A histidine partway along a β-strand sits at the heart of this site, with a helix and a loop nearby and a patch of hydrophobic side chains farther across the sheet. The target is endoribonuclease YbeY from Chloroflexota, and the binder is a nanobody. Every structure and binding outcome here is a computed prediction rather than a measurement.

Target sequence: MSYEIFIHADPRYHHKIHDLEMIADTALHYLHAQPGDLTLVLADNETIQQLNNEFAGVNQPTDVLSFPNGDTDVETDRTYYGDIVLSIPFAEEQAREAGHSLKDELTLLILHGILHLLGFEHSDNRERQEMWSLQDEILAHLGSKITSPR

Starting nanobody: QVQLQESGGGLVQPGGSLRLSCAASGFTLSNYLISWVRQAPGEGREWVSYIFGVSGLKYYADSVKGRFTIARDNVKNTLYLLMDSLKSDDTAVYYCARVNGKIVIVGVPFPNAVWGQGTQVTVSS

Predicted starting complex, target first:
């Protein structure tokens, strides 16, 4: 049982894609997710702002957006979980402000995105704490020294 | 079987408009990066526009930005290219293509794709 992790990148971010497949694959295995596929999109602030406005009515950049699907691909007969869109420049600024690497920041954002694709939410305190606890567990499993923002 | 079939090409005057269609079968459009690519006589292939994913994230080449619009109808499993303000430089065979790579760099033509047969667009003065 395996996961296919697709990566689509703006040319400016081509060299920033190392380890992202492994991070997503590890998170899905840790969560015992059913076999399925997802795509990580490495975009800029303008791209993610347009999506945030279109789908959430918020005309601001953000760090990550998740677009769940869950449907079976007729060609592959595999579940497609959906897309995780990351703003690299937003993540760079957040990493700088938090005092950790871009790789650590992208790890956190990918975990957050995957949990959303799997149906985890953080709209109330109990859901937020559950989501943060899972993120912290997976971060520790991946050997990261950071914890989820609170 | 996986198939792509373009239609809607034709002869048009400069400043005119066309709508191209690409009917897809054998796969779900929203799960893939789908592209319009064009090839002028005696030239290499030039990417025009991409659409990707559940979000329908769209990309345009600088040469067509503001004039062309990519759209997708997931119910009909059909891709569109709405072309406005056409110029003679837009004369080409237009292909739709499904990209088959795990790693894709936006704006770079893909050697590993499933192609349609193409539709001719001619912009003549």
């Amino acid at each position: 049982m395996s996961y296919e992790i697709f990566i689509h990148a703006d040319p400016r971010y081509h060299h920033k894609i190392h380890d992202l497949e492994m991070i997503a694959d590890t998170a899905l295995h840790y969560l015992h997710a059913q076999p399925g596929d997802l795509t990580l999109v490495l975009a800029d602030n303008e791209t993610i702002q347009q999506l945030n406005n279109e789908f959430a009515g918020v005309n601001q950049p953000t760090d990550v957006l998740s677009f769940p699907n869950g449907d079976t691909d007729v060609e592959t007969d595999r579940t497609y979980y959906g897309d995780i869109v990351l703003s690299i420049p937003f993540a760079e600024e957040q990493a700088r402000e938090a005092g950790h690497s871009l790789k650590d920041e992208l790890t956190l954002l990918i975990l957050h995105g995957i949990l959303h694709l799997l149906g985890f939410e953080h709209s109330d305190n109990r859901e937020r704490q559950e989501m943060w606890s899972l993120q912290d567990e997976i971060l520790a499993h991946l050997g990261s020294k950071i914890t989820s923002p609170r | 079987q996986v198939q792509l079939q373009e239609s809607g090409g034709g002869l048009v005057q400069p400043g005119g408009s066309l709508r191209l269609s690409c009917a897809a079968s054998g796969f779900t459009l929203s799960n893939y990066l789908i592209s319009w690519v064009r090839q002028a006589p005696g030239e290499g292939r030039e990417w025009v526009s991409y659409i990707f994913g559940v979000s329908g994230l769209k990309y345009y080449a600088d040469s067509v930005k503001g004039r062309f619009t990519i759209a997708r109808d997931n119910v009909k499993n059909t891709l569109y290219l709405l072309m406005d303000s056409l110029k003679s430089d837009d004369t080409a065979v237009y292909y739709c293509a499904r990209v088959n790579g795990k790693i894709v760099i936006v704006g770079v033509p893909f050697p590993n794709a499933v192609w349609g047969q193409g539709t001719q667009v001619t912009v003549s003065s």

Residues are numbered sequentially along each chain, without an antibody numbering scheme. Each change is made to the working design, the best nanobody so far.

## Design 1: Aspartate in CDR3

Problem: Is the Val106→Asp variant predicted to be the better binder?

Solution: No, it is predicted to be far worse. Val106 makes a backbone hydrogen bond with target Ala9 and rests against target Asp10. With aspartate, the nanobody cannot be placed reliably, plausibly because the two acids repel. Valine stays.

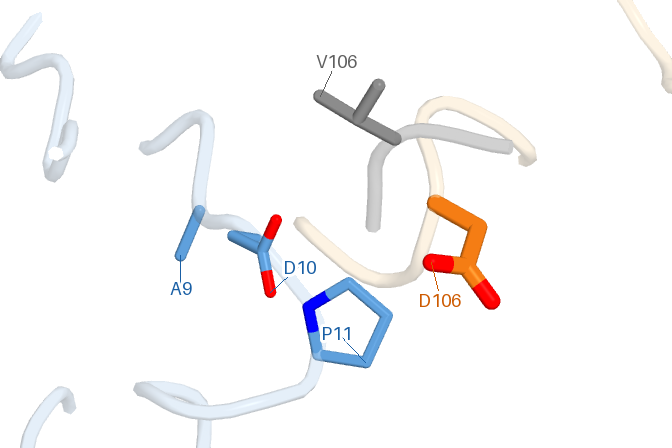
Val106→Asp beside target Ala9, Asp10 and Pro11, with the old side chain gray, the new one orange and target residues blue. Each close-up shows one of several predicted models, with close polar atoms joined by dashes; some don't hold up in repeat predictions, and the text doesn't count them.

## Design 2: Two polar side chains

Problem: Gain, loss or no change from Ser30→Arg/Ile105→Asn?

Solution: A predicted loss. In CDR1, Arg30 gains a hydrogen bond to target Asn69 and a salt bridge with Asp71. In CDR3, Ile105 lies against target Pro11 and His14, while asparagine keeps only His14. Binder Val54 also loses its packing against target Asp83. Lost packing may outweigh the new polar contacts, and neither change is kept.

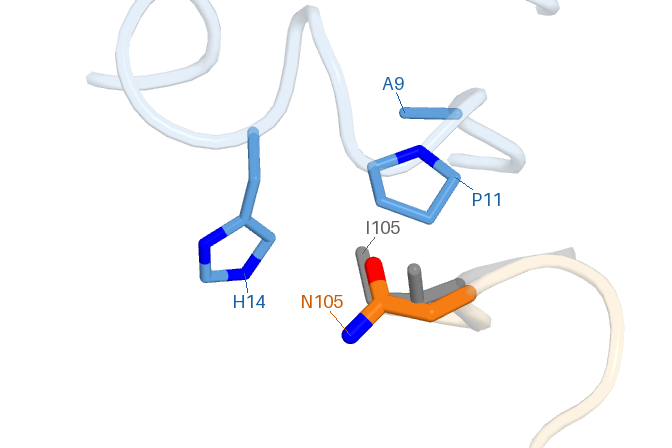
Ile105→Asn near target Ala9, Pro11 and His14.

## Design 3: A ring in CDR1

Problem: True or false: Ser30→Tyr is expected to outperform the working design.

Solution: False, the two are predicted to tie. Serine only grazes target Asn69, whereas tyrosine leans on Asn69 and Asp71 and hydrogen-bonds to the latter. These extra contacts bring no evident benefit, so Ser30 remains.

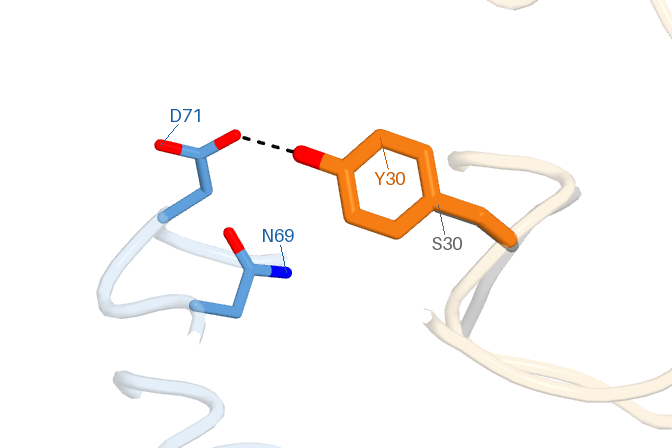
Ser30→Tyr beside target Asn69 and Asp71.

## Design 4: Positions 28 and 57

Problem: Is Thr28→Ser/Leu57→Asn predicted to bind better?

Solution: No, it is predicted to be much worse, with no dependable bound arrangement. Thr28 in CDR1 merely brushes target Val74, but Leu57 in CDR2 nestles against Thr47 and Leu51 on a target helix. A polar amide on that greasy surface is the likelier culprit, though the pair leaves this unproven. Both changes are dropped.

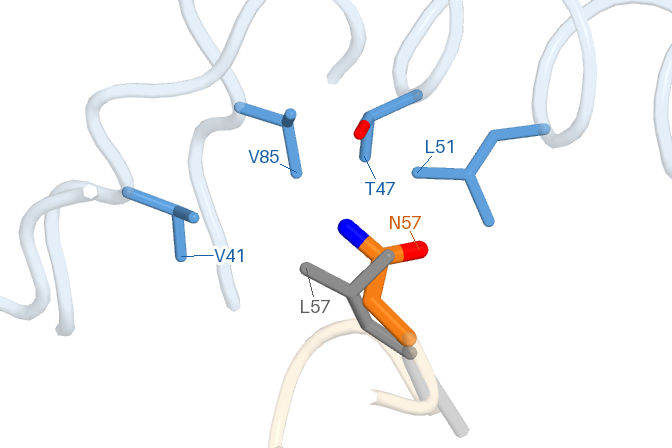
Leu57→Asn, laid onto the earlier design's pose, with target Val41, Thr47, Leu51 and Val85.

## Design 5: Extra carbons in CDR2

Problem: Gain, loss or no change from Val54→Ile/Ser55→Thr?

Solution: A loss in predicted binding. Ile54 keeps target Phe67 and Asn69 but trades packing against Tyr80 and Asp83 for Gly82. Thr55 adds contacts with target Leu51 and Phe55 but lacks serine's backbone hydrogen bond to Asp83. The extra bulk may nudge this turn out of place, so valine and serine stay.

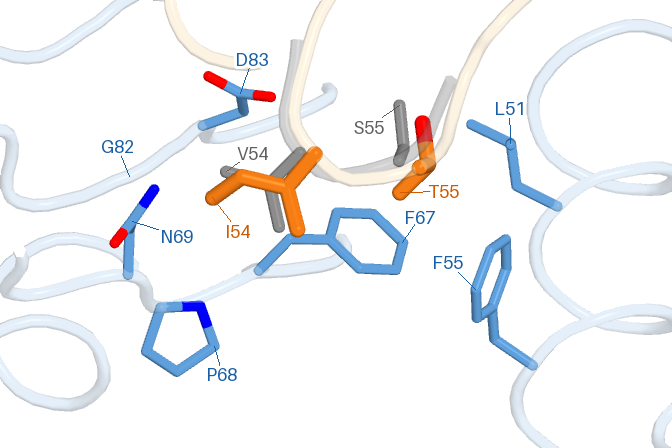
Val54→Ile/Ser55→Thr among target residues including Leu51, Phe55, Phe67, Asn69 and Asp83.

## Design 6: Tryptophan and methionine

Problem: True or false: Lys102→Trp/Ile105→Met is expected to beat the working design.

Solution: False, it is predicted to fall far behind. In CDR3, Lys102 forms salt bridges with target Glu4 and Glu21, while Ile105 covers target Pro11 and His14. The variant yields no trustworthy complex and is set aside. Tryptophan cannot replace those charge pairs, which may explain the result, although methionine could contribute.

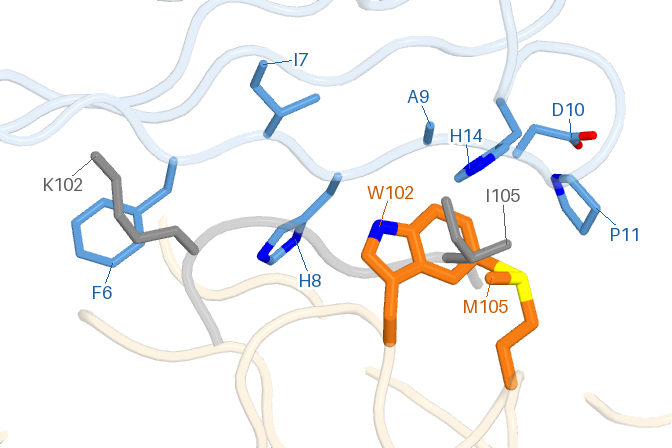
Lys102→Trp/Ile105→Met, laid onto the earlier design's pose, along target Phe6 through Pro11 and His14.

## Design 7: Arginine in CDR2

Problem: Is the Ser55→Arg variant predicted to be the better binder?

Solution: No, it is predicted to be far worse. Ser55 tucks against target Phe67, its backbone bonded to Asp83. With arginine, no convincing binding mode emerges despite the nearby acid. The long side chain probably does not fit, and serine is retained.

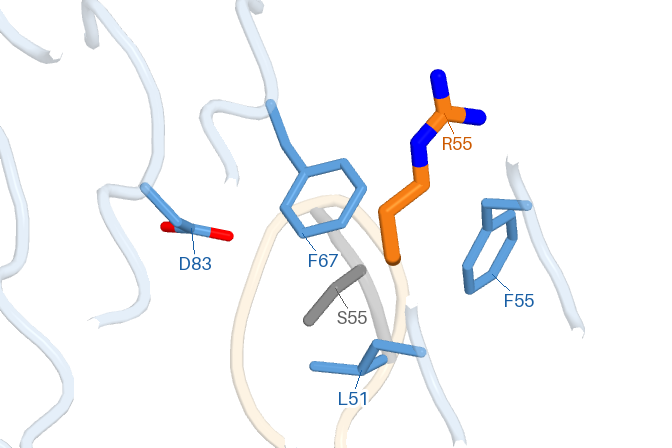
Ser55→Arg with target Leu51, Phe55, Phe67 and Asp83.

## Design 8: Positions 26 and 52

Problem: Gain, loss or no change from Gly26→His/Phe52→Ile?

Solution: A predicted gain, and both changes enter the working design. His26, like glycine, only skims the target. In CDR2, Ile52 keeps phenylalanine's contacts with target His8 and Val41 but releases Thr39. Binder Ser55 now packs against target Asp83 in place of Val54, while Tyr32 loses its hydrogen bond to target Glu75 and Lys102 its contact with target Phe6. A smaller residue at 52 may let CDR2 settle better, but neither change is tested alone.

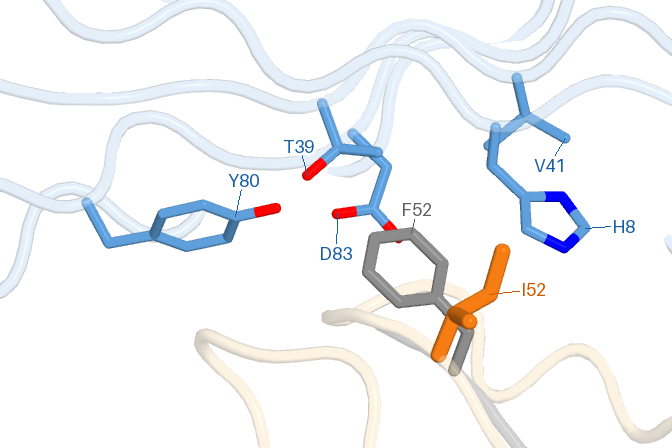
Phe52→Ile with target His8, Thr39, Val41, Tyr80 and Asp83.

## Design 9: A charge and a ring

Problem: True or false: Asn31→Arg/Ser55→Phe is expected to outperform the working design.

Solution: False, it is predicted to trail by a wide margin. Arg31 exchanges a hydrogen bond to target Asn69 for salt bridges with Asp37 and Asp73. The new phenylalanine spreads over the target's hydrophobic patch, but serine's hydrogen bonds to Asp83 vanish. Binder Tyr50 also leaves target His8, and Val54 leaves target Phe67, suggesting that the ring displaces CDR2. Neither change is kept.

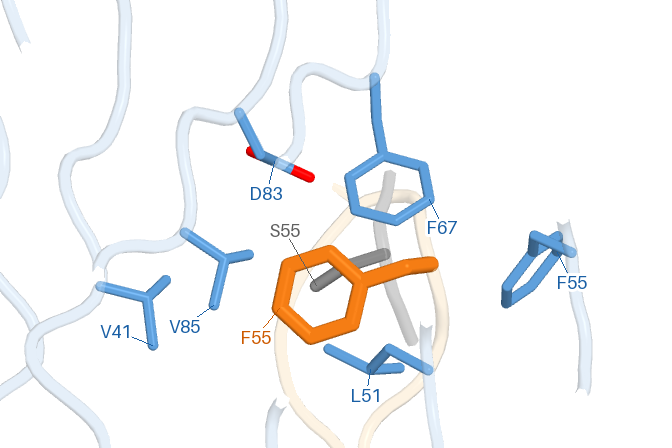
Ser55→Phe against target Val41, Leu51, Phe55, Phe67, Asp83 and Val85.

## Design 10: Two smaller residues

Problem: Is Tyr32→His/Ile103→Val predicted to bind better?

Solution: Yes, it is predicted to be better, and both changes carry forward. Neither tyrosine nor histidine at CDR1 position 32 holds a steady target contact here. In CDR3, Val103 meets target Ile17 just as isoleucine does. The contacts do not explain the improvement.

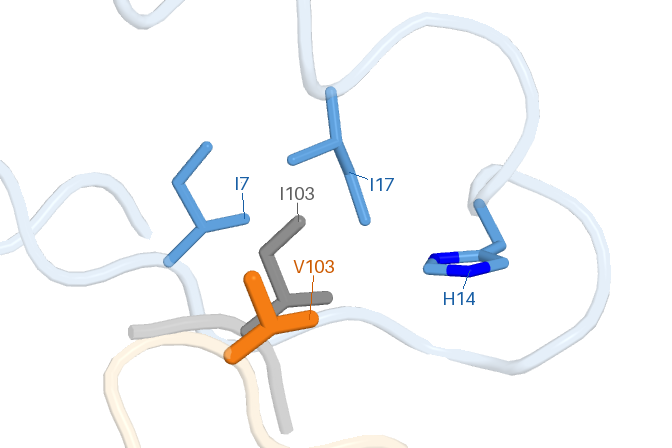
Ile103→Val near target Ile7, His14 and Ile17.

## Design 11: Tyrosine and leucine

Problem: Gain, loss or no change from Leu33→Tyr/Ile105→Leu?

Solution: A predicted loss, so the pair is discarded. Leu33 in CDR1 scarcely reaches target His8, whereas tyrosine presses on His8 and Thr39. Leu105 retains target Pro11 and His14 and adds Ala9. The added contacts leave the loss unexplained, though either new shape might introduce strain.

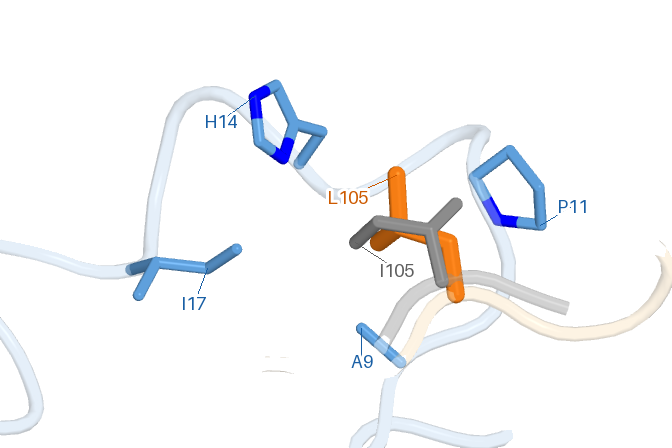
Ile105→Leu with target Ala9, Pro11, His14 and Ile17.

## Design 12: From rings to branches

Problem: True or false: Phe27→Ile/Tyr50→Val is expected to beat the working design.

Solution: False, it is predicted to do far worse. Position 27 has little contact with the target either way. Tyr50 in CDR2 both packs against and hydrogen-bonds to target His8, which valine hardly reaches. Binder Lys102 also loses its salt bridge with target Glu4. Removing tyrosine is a plausible cause, though Phe27 may help shape CDR1. Both rings stay.

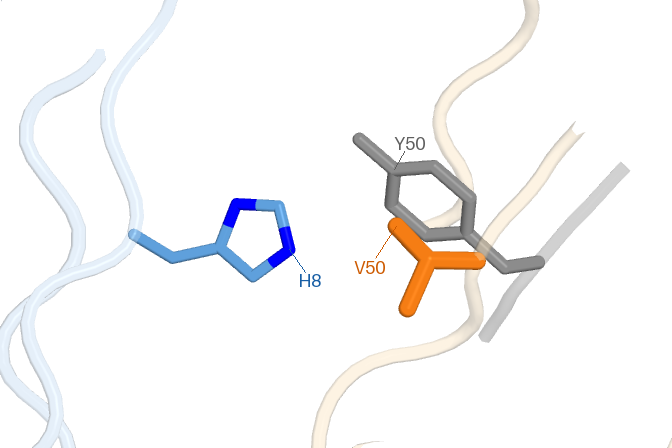
Tyr50→Val beside target His8.

## Design 13: Moving a tyrosine

Problem: Is Ser55→Tyr/Tyr59→Thr predicted to be the better binder?

Solution: No, it is predicted to be much worse, and its placement on the target is uncertain. In CDR2, Ser55 hydrogen-bonds to target Asp83, and Tyr59 rests on target His8. Crowding at 55 would fit the earlier variants, although losing the ring at 59 may also matter. The working design stands.

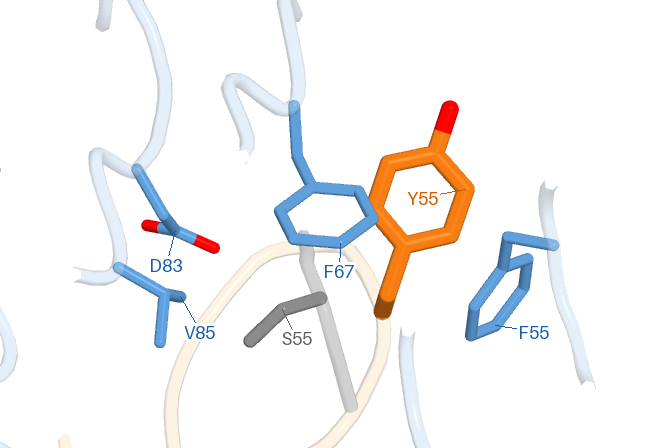
Ser55→Tyr with target Phe55, Phe67, Asp83 and Val85.

## Design 14: A CDR3 glycine

Problem: Gain, loss or no change from Gly101→Asn?

Solution: A predicted gain, and Asn101 is adopted. Both residues only graze target Phe6, so contacts offer no explanation. Replacing flexible glycine might steady CDR3 just before it pairs with the target strand.

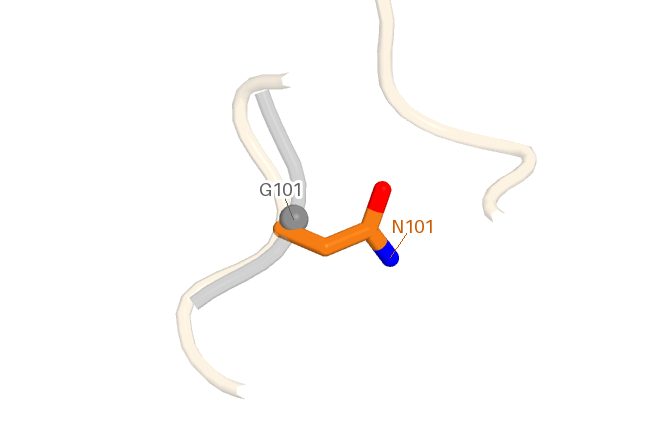
Gly101→Asn, with no target residue close enough to be drawn.

## Design 15: Serine in CDR1

Problem: True or false: His26→Ser is expected to outperform the working design.

Solution: False, the prediction is roughly a tie. Histidine brushes target Glu75, while serine forms a hydrogen bond with it, backbone to backbone. Such a peripheral bond may simply replace one with water. His26 stays.

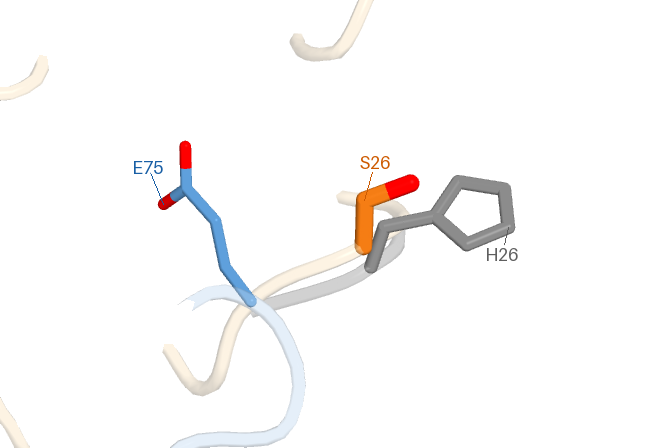
His26→Ser beside target Glu75.

## What this target wants

The best nanobody is design 14, which carries Gly26→His/Tyr32→His/Phe52→Ile/Gly101→Asn/Ile103→Val. It is predicted to bind far better than the start, with a confidently modelled interface.

Final sequence: QVQLQESGGGLVQPGGSLRLSCAASHFTLSNHLISWVRQAPGEGREWVSYIIGVSGLKYYADSVKGRFTIARDNVKNTLYLLMDSLKSDDTAVYYCARVNNKVVIVGVPFPNAVWGQGTQVTVSS

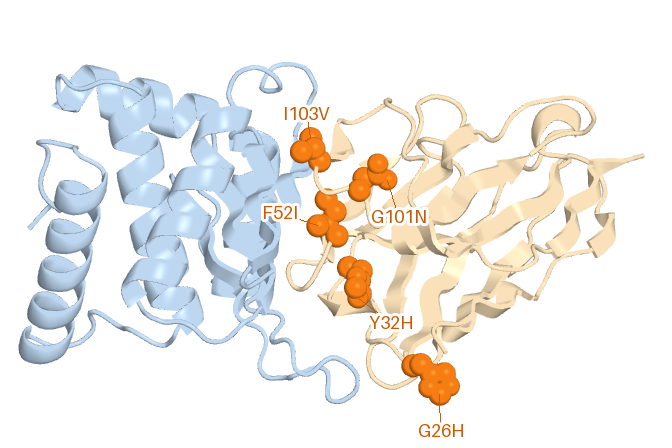
The final complex, with the target pale blue, the binder pale orange and side chains that differ from the start as orange spheres.

The predictions favor a CDR3 that pairs its backbone with target Ile7 and Ala9 through binder positions 102, 104 and 106. Along this stretch, they favor a positive Lys102 facing target Glu4 and Glu21, then branched hydrophobic residues: Val103 on target Ile17, Val104 on His8, and Ile105 on Pro11 and His14. Asparagine is preferred to glycine at 101.

In CDR2, the favored arrangement surrounds target His8 with Tyr50, Ile52 and Tyr59. Val54 and Leu57 supply hydrophobic packing, while a small Ser55 hydrogen-bonds to target Asp83.

The predictions argue against an acid at 106 and against enlarging residue 55. With less certainty, since the changes come in pairs, they also disfavor a polar residue at 57 and replacing Tyr50, Lys102 or Ile105. Extra CDR1 contacts bring no predicted gain in these designs, so preserving the fit of CDR2 and CDR3 comes first.